Side-chain choices for a nanobody against a bacterial SPOR domain-containing protein

Target sequence: MPDAVKSRYVIQLERPGERVDMEFVRALLGGTGVELDAEYGPVPVNPGLGRFVVRGFASPEARALAERIPGIKFFADARQQPVD

Starting nanobody: QVQLVESGGGSVQAGGSLRLSCAASGNISNIVLMGWFRQGPGKEREGVASILLDVGLKYYTDSVKGRFTISQDNAKNTIYLQMNSLKPEDTAMYFCAGVDKSYGRRSRGGEIDYWGRGTQVTVSS

Folding the sequences together gives this model.
């Protein structure tokens, strides 16, 4: 059915005061249906604010469930190059 | 076997500008984040700006927002930090940092995998 299509995302987590490792991310996103890229561990984009990114695949339904979690944002996982 | 080499540091009066460069070389195909940290006198090293290389998402610490701009030149494997409206509190050793996705399986997520040796920025009043 149409809801089986999964897209690839950059998934940003902002969790101040938390120790963000991959075990934490799996626990936080467990049950949403997001399929995490286990080889792409939490990347510290702004560790002073507790902001990290991971990568994964999600159907629209999985994304919607995950976006209800505080501090979660999804960005398209499309390469952004300098534009000229 | 990743090497990060900073350049562009120096001395400038308050209100001035500097542009830092960090060139990455070696086995860099798995580097997914590059950024800048700084350490001022008597202070802990703090993150300044970073860029997620494949999608171009940029992040800044609050004290530099609107004054500093991080950018990348993928052809040269180089990131830049344009620093405008410099203040004496920006005085610090500035370090380039890199994160390799192949190390992301470690139980301690969020570690910086590679550091440059730093370039000094000094802002006089």
């Amino acid at each position: 059915m149409p809801d089986a299509v999964k897209s690839r995302y950059v998934i940003q987590l902002e969790r101040p005061g938390e120790r963000v490792d991959m075990e934490f991310v799996r626990a936080l996103l467990g049950g949403t249906g997001v399929e995490l890229d286990a080889e792409y561990g939490p990347v510290p984009v702004n560790p002073g604010l507790g902001r990290f990114v991971v990568r994964g695949f999600a159907s629209p339904e999985a994304r919607a469930l995950a976006e209800r979690i505080p501090g979660i944002k999804f960005f398209a996982d499309a390469r952004q190059q300098p534009v000229d | 076997q990743v090497q990060l080499v900073e350049s562009g540091g120096g001395s400038v009066q308050a209100g001035g500008s500097l542009r830092l460069s960090c060139a990455a070389s070696g086995n860099i195909s798995n580097i997914v984040l590059m950024g800048w940290f700084r350490q001022g006198p008597g202070k802990e090293r703090e993150g300044v700006a970073s860029i997620l290389l494949d999608v171009g998402l940029k992040y800044y610490t609050d004290s530099v927002k609107g004054r500093f701009t991080i950018s990348q030149d993928n052809a040269k494997n180089t990131i830049y930090l344009q620093m405008n409206s410099l203040k004496p509190e920006d005085t610090a050793m500035y370090f380039c940092a890199g994160v390799d996705k192949s190390y992301g399986r470690r139980s301690r997520g969020g570690e910086i995998d590679y550091w440059g040796r730093g370039t000094q920025v000094t802002v006089s009043s």

The site combines the target's strand residues Val10, Gln12, Val43 to Asn46, Arg51, Val53, Arg55 and Phe75 with loops around Tyr40 and Ala78. The nanobody meets it mainly through its three binding loops, CDR1 to CDR3. Numbering runs sequentially along each chain rather than following an antibody scheme, and all substitutions are in the binder. Every structure and binding effect here is computed and would take experiments to confirm. The starting nanobody is the first running best.

1. What does L33Y in CDR1 do? Result: It is expected to reduce affinity sharply. Leu33 packs against target Val43 and Val45, whereas the tyrosine design has no reliable binding pose. The larger, rigid ring may not fit against these valines.

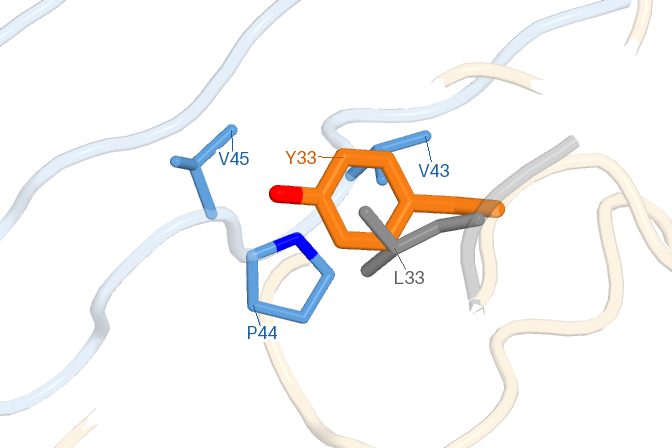
L33Y beside target Val43, Pro44 and Val45, with the old side chain gray, the new one orange and target residues blue. In every panel, a dashed line is a polar contact in that particular model; the text follows the consensus of the predictions, so the two can differ.

2. How does G110Y in CDR3 fare? Result: It is expected to enhance affinity and becomes the running best. Gly110 only grazes target Pro42, Pro44 and Phe52. As the pose shifts, Tyr110 packs on target Gly41 and Val43 and forms a backbone-to-backbone hydrogen bond with Pro42. The ring probably covers surface that glycine leaves bare.

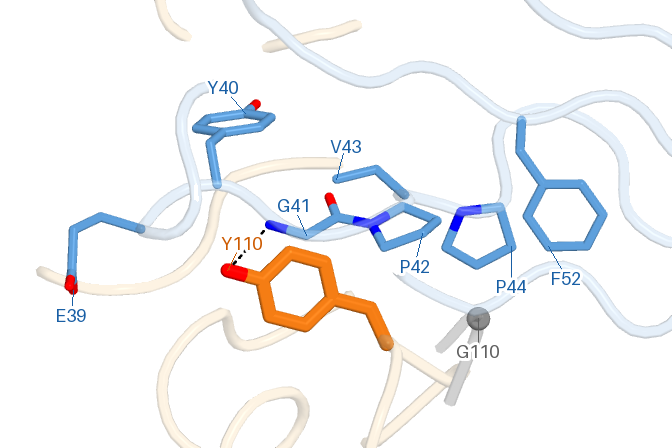
G110Y with target Glu39 to Pro44 and Phe52.

3. What happens when L33N accompanies Y110G? Result: Computed binding goes down steeply. Asn33 keeps target Val43 and hydrogen-bonds to the Pro44 backbone, but loses Val45. Gly110 retains the backbone bond to target Pro42 without the ring's packing. Lost packing is a plausible cause, though the two effects cannot be separated.

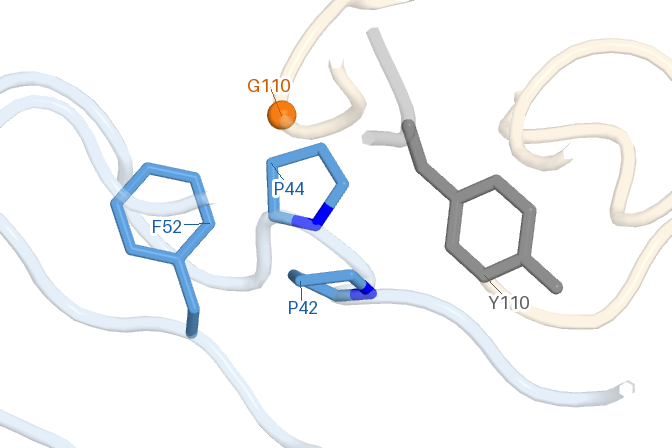
Y110G near target Pro42, Pro44 and Phe52, with the old binder laid onto the new pose.

4. What is the effect of Y59Q in CDR2? Result: It is predicted to be very damaging. Tyr59 packs on target Val45 and Arg51; glutamine keeps Val45 and hydrogen-bonds to Gln12 and Arg51. However, binder Val55 and Leu57 lose target Gln80, and binder Gln72 loses Arg79. In this setting, those losses may outweigh the new bonds.

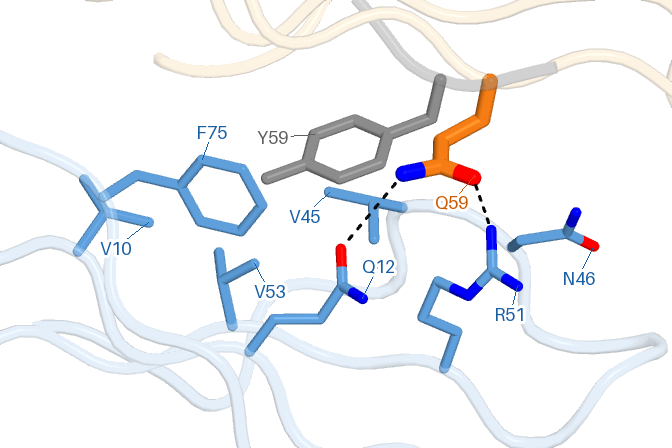
Y59Q among target Gln12, Val45 and Arg51.

5. How do S50D and L57F in CDR2 perform together? Result: The pair is expected to hurt badly, and no dependable pose emerges. In the running best, Ser50 hydrogen-bonds to the target's Val45 backbone, and Leu57 rests on Val10, Phe75 and Gln80. A buried charge or an oversized ring could be responsible.

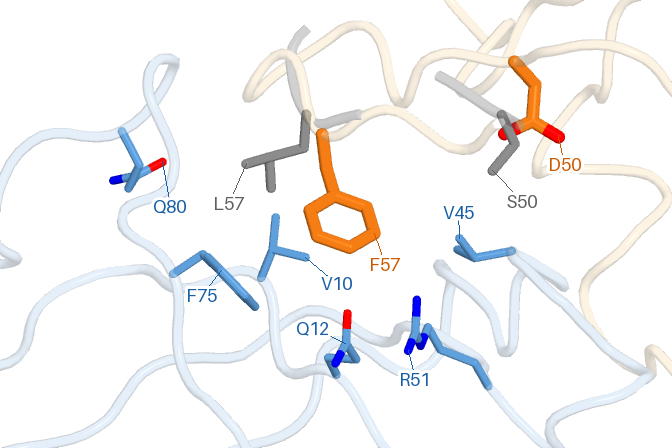
S50D and L57F near target Val10, Val45, Phe75 and Gln80.

6. What follows from Y110G with D113I, both in CDR3? Result: Computed binding falls a long way, with no convincing pose. Glycine removes the ring that packs on target Gly41 and Val43. Asp113 has no steady target contact, so any contribution from replacing it is unclear.

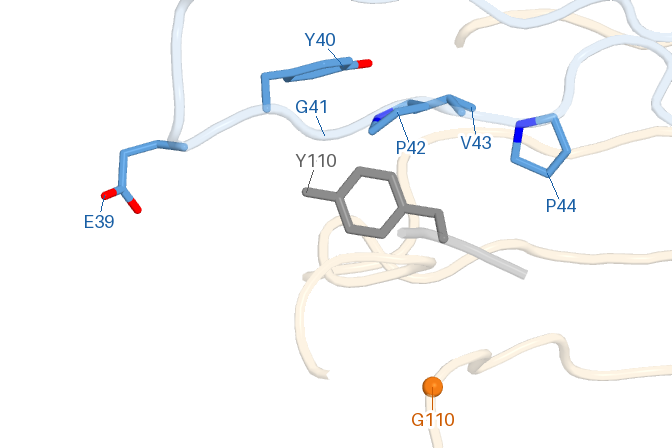
Y110G overlaid on the earlier pose, beside target Glu39 to Pro44.

7. What about L33H with Y110E? Result: A large drop in affinity is expected, and the model cannot place the binder reliably. Both substitutions put more polar groups where the running best packs on target Val43. Either may be poorly suited to that nonpolar surface.

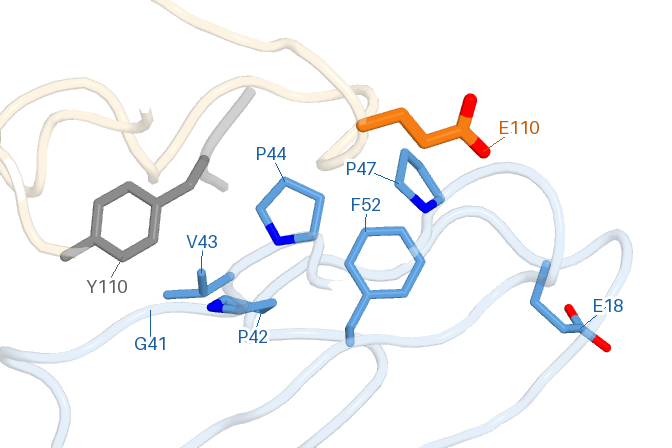
Y110E overlaid on the earlier pose, near target Gly41 to Pro44 and Phe52.

8. What does G56E in CDR2 do? Result: It is expected to reduce affinity. Gly56 only brushes target Arg79 and Gln80, while glutamate packs on Arg79 and forms a salt bridge with it. Binder Arg105 and Tyr110 also gain packing, but binder Leu53 and Gln72 lose their hydrogen bonds to Arg79, and Leu57 leaves target Val10. The salt bridge seems to displace more than it adds.

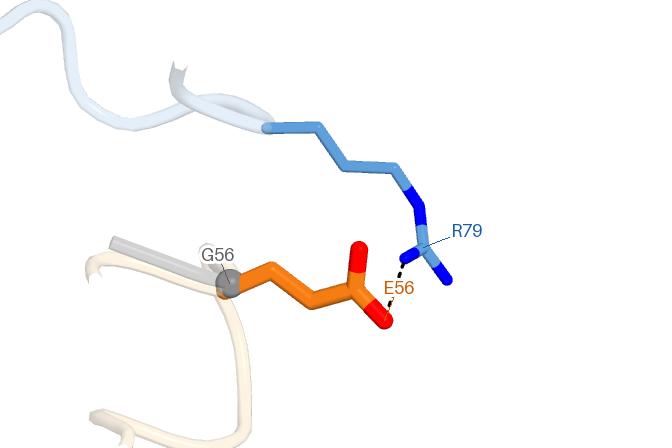
G56E next to target Arg79.

9. How does L52Y in CDR2 affect binding? Result: It is predicted to be severely damaging. Leu52 sits against target Val45 and Val53, and with tyrosine no trustworthy pose is found. This nonpolar spot probably lacks room for the ring.

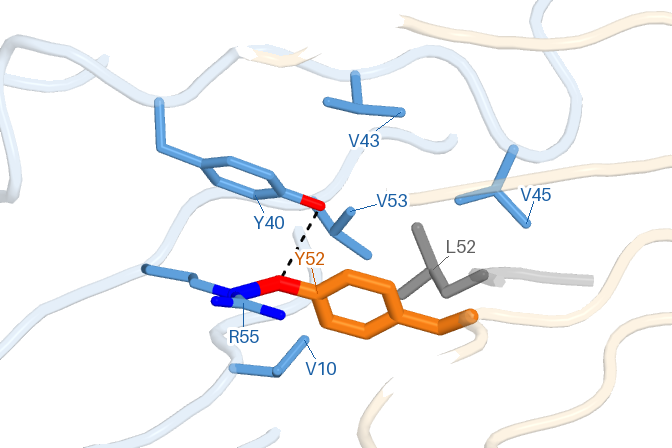
L52Y among target Val10, Val43, Val45 and Val53.

10. What comes of L52M with its neighbor L53F? Result: Computed binding goes down markedly. Met52 keeps target Val53 but loses Val45, and Phe53 lacks the backbone hydrogen bond that Leu53 makes to target Arg79. Binder Val55 and Leu57 also lose target Gln80, suggesting that one or both substitutions unsettle the loop.

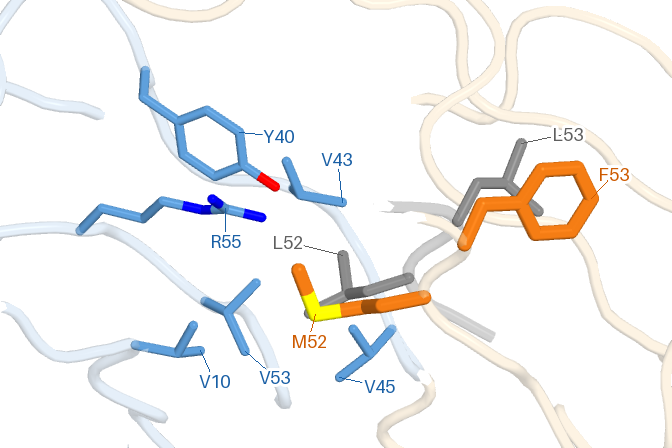
L52M and L53F with target Val10, Val45, Val53 and Arg55.

11. How does L33Y fare alongside S50V? Result: The combination is expected to hurt greatly and yields no reliable pose. Valine lacks the hydroxyl with which Ser50 bonds to the target's Val45 backbone. Since L33Y alone already has a large predicted cost, this says little about valine itself.

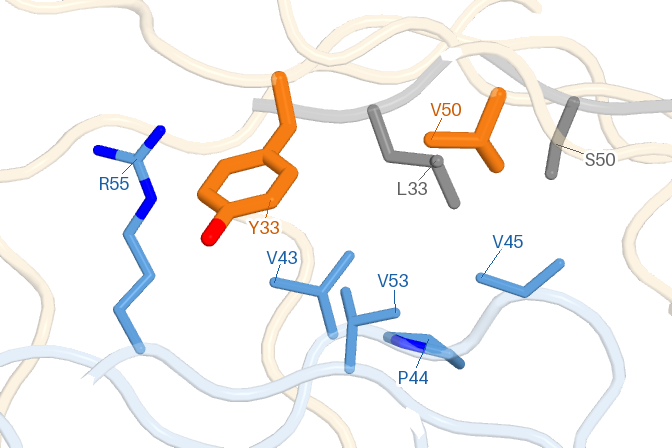
L33Y and S50V near target Val43, Pro44 and Val45.

12. What does L52R do? Result: Affinity is expected to fall sharply, and the binder finds no settled position. A long, charged side chain replaces the leucine against target Val45 and Val53, where the charge probably has no suitable partner.

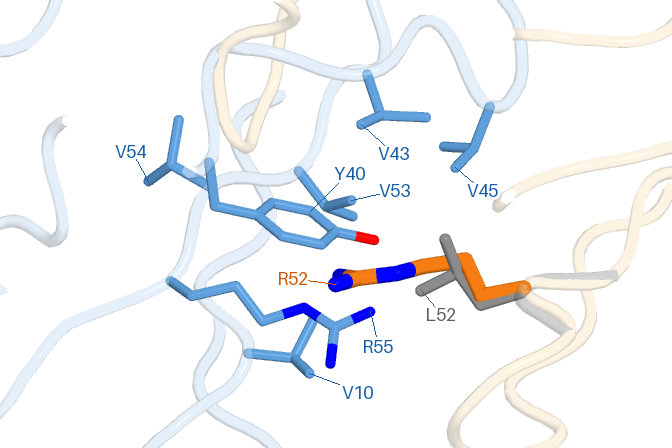
L52R overlaid on the earlier pose, near target Val45, Val53 and Arg55.

13. What is the effect of Y59R with R108L in CDR3? Result: The pair is predicted to be highly damaging, leaving the pose uncertain. Tyr59 packs on target Val45 and Arg51, so arginine there could be repelled by Arg51. Arg108 only skims target Arg19 and Asp21, and its replacement's share is unknown.

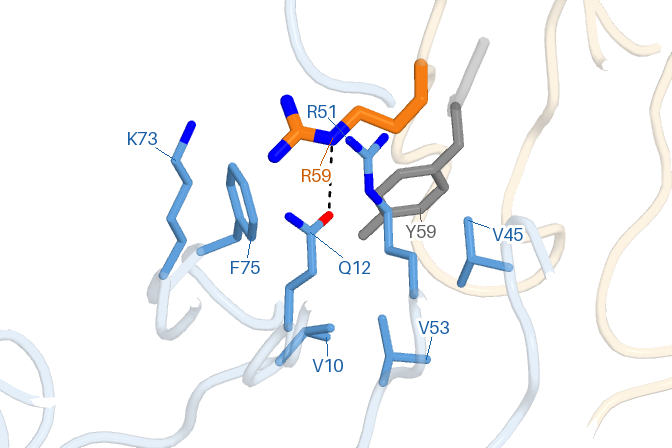
Y59R near target Gln12, Val45 and Arg51.

14. How do G109R and D113R in CDR3 perform? Result: They are expected to help, and both enter the running best. Position 109 trades a glancing contact with target Pro42 for one with Asp21, while 113 still has no steady partner. Binder Tyr110 gains target Tyr40 and Ile112 gains Pro47, though CDR2 loses contacts with target Arg79 and Gln80. The benefit may come indirectly from repositioning CDR3, and neither arginine can be credited alone.

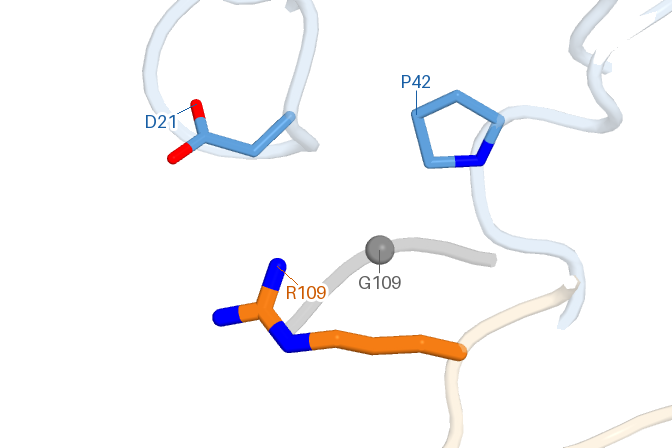
G109R with target Asp21 and Pro42.

15. What happens with S50G and Y59R together? Result: Computed binding drops heavily, with no credible pose. Glycine removes the hydroxyl that bonds to the target's Val45 backbone. Arginine replaces a tyrosine now packed on target Gln12 and Val45, again bringing positive charge near Arg51.

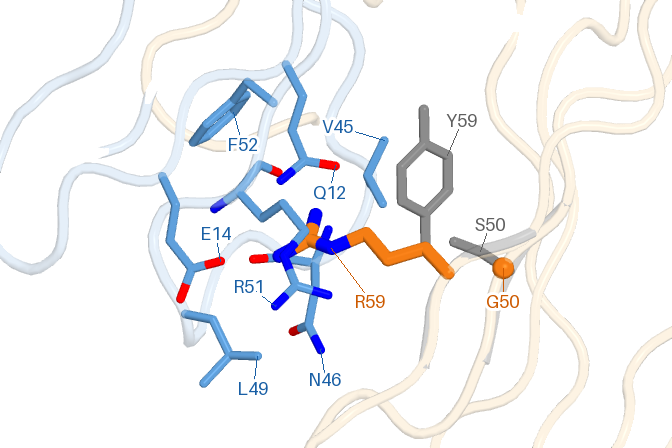
S50G and Y59R overlaid on the earlier pose, near target Gln12, Val45 and Arg51.

16. What does Y59Q do in the current running best? Result: It is predicted to be advantageous and is carried forward. In place of tyrosine's packing on target Gln12 and Val45, glutamine packs on Val45 and Arg51 and hydrogen-bonds to Arg51 and the Val45 backbone. Binder Arg109 settles against target Asp21, while Tyr110 loses Tyr40. The reversal from design 4 may arise because the Gln80 contacts lost there are already absent.

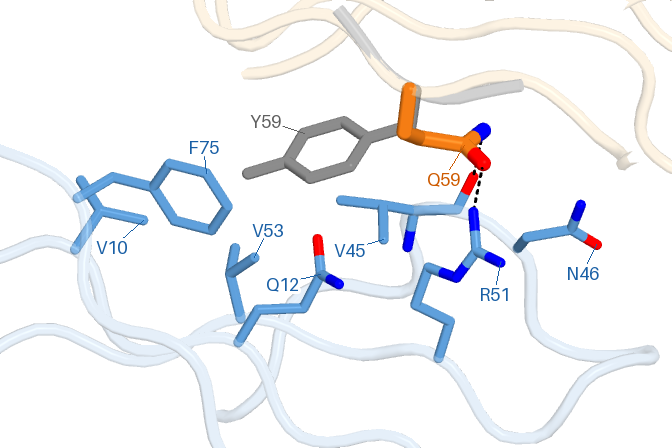
Y59Q with target Gln12, Val45 and Arg51.

17. How do L52I and D54E in CDR2 fare? Result: They are expected to reduce affinity greatly. Ile52 keeps target Val53 but loses Val10. Glu54 gives up aspartate's salt bridge with target Arg55 and only grazes Arg79. Despite a few new contacts elsewhere, binder Ser50 and Gln59 both lose the target's Val45 backbone. Exact shape and reach appear to matter, even when the chemistry is conserved.

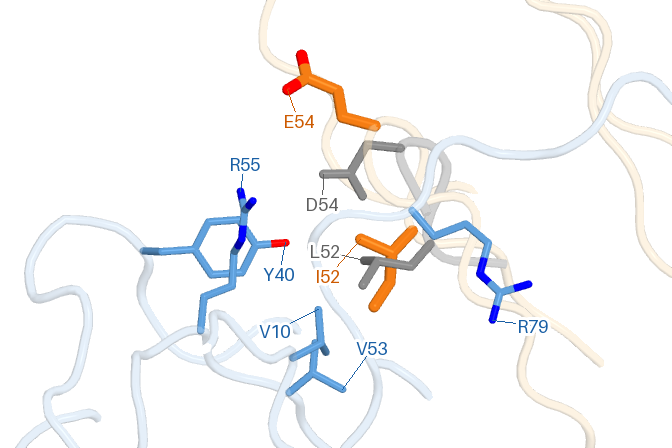
L52I and D54E near target Val10, Val53, Arg55 and Arg79.

18. What comes of L33V with R108F? Result: Computed binding goes up, making this the running best. Val33 only lightly touches target Val43 to Val45, where leucine packs on both valines. Position 108 moves from brushing target Gly41 and Pro42 to brushing Glu39. Binder Phe37, Arg109 and Tyr110 each lose a contact. The contacts do not explain the gain, and neither substitution is tested alone.

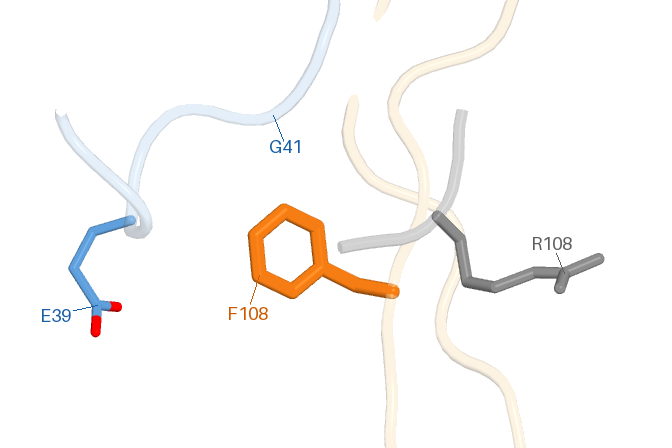
R108F near target Glu39 and Gly41, with the old binder laid onto the new pose.

The overall best is design 18, carrying L33V, Y59Q, R108F, G109R, G110Y and D113R. It is predicted to bind far better than the starting nanobody, with a confidently modelled interface.

Final nanobody: QVQLVESGGGSVQAGGSLRLSCAASGNISNIVVMGWFRQGPGKEREGVASILLDVGLKQYTDSVKGRFTISQDNAKNTIYLQMNSLKPEDTAMYFCAGVDKSYGRRSFRYEIRYWGRGTQVTVSS

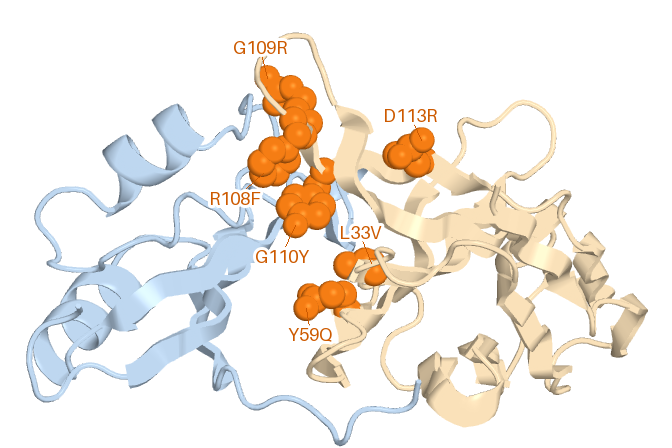
The final complex, with the target pale blue, the binder pale orange and side chains that differ from the start as orange spheres.

The predictions favor a binder that covers the target's nonpolar stretch from Gly41 to Pro47. Tyrosine at binder position 110 lies over target Gly41 to Val43, supported by binder Val32 on Val43, Val99 on Pro44 and Ile112 on Pro47. Position 33 suits a modest aliphatic side chain, leucine or valine.

In CDR2, the predictions favor keeping Leu52 against target Val10 and Val53, Leu57 against Phe75, Ser50 for its hydrogen bond to the Val45 backbone, and Asp54 for its salt bridge with Arg55. Position 59, beside target Val45 and Arg51, suits a neutral hydrogen-bonding side chain, with glutamine preferred only once Arg109 and Arg113 are present.

The predictions argue against tyrosine at binder 33 or 52, arginine at 52 and glutamate at 56. On the weaker evidence of paired substitutions, they also discourage arginine at 59 and removing the ring at 110.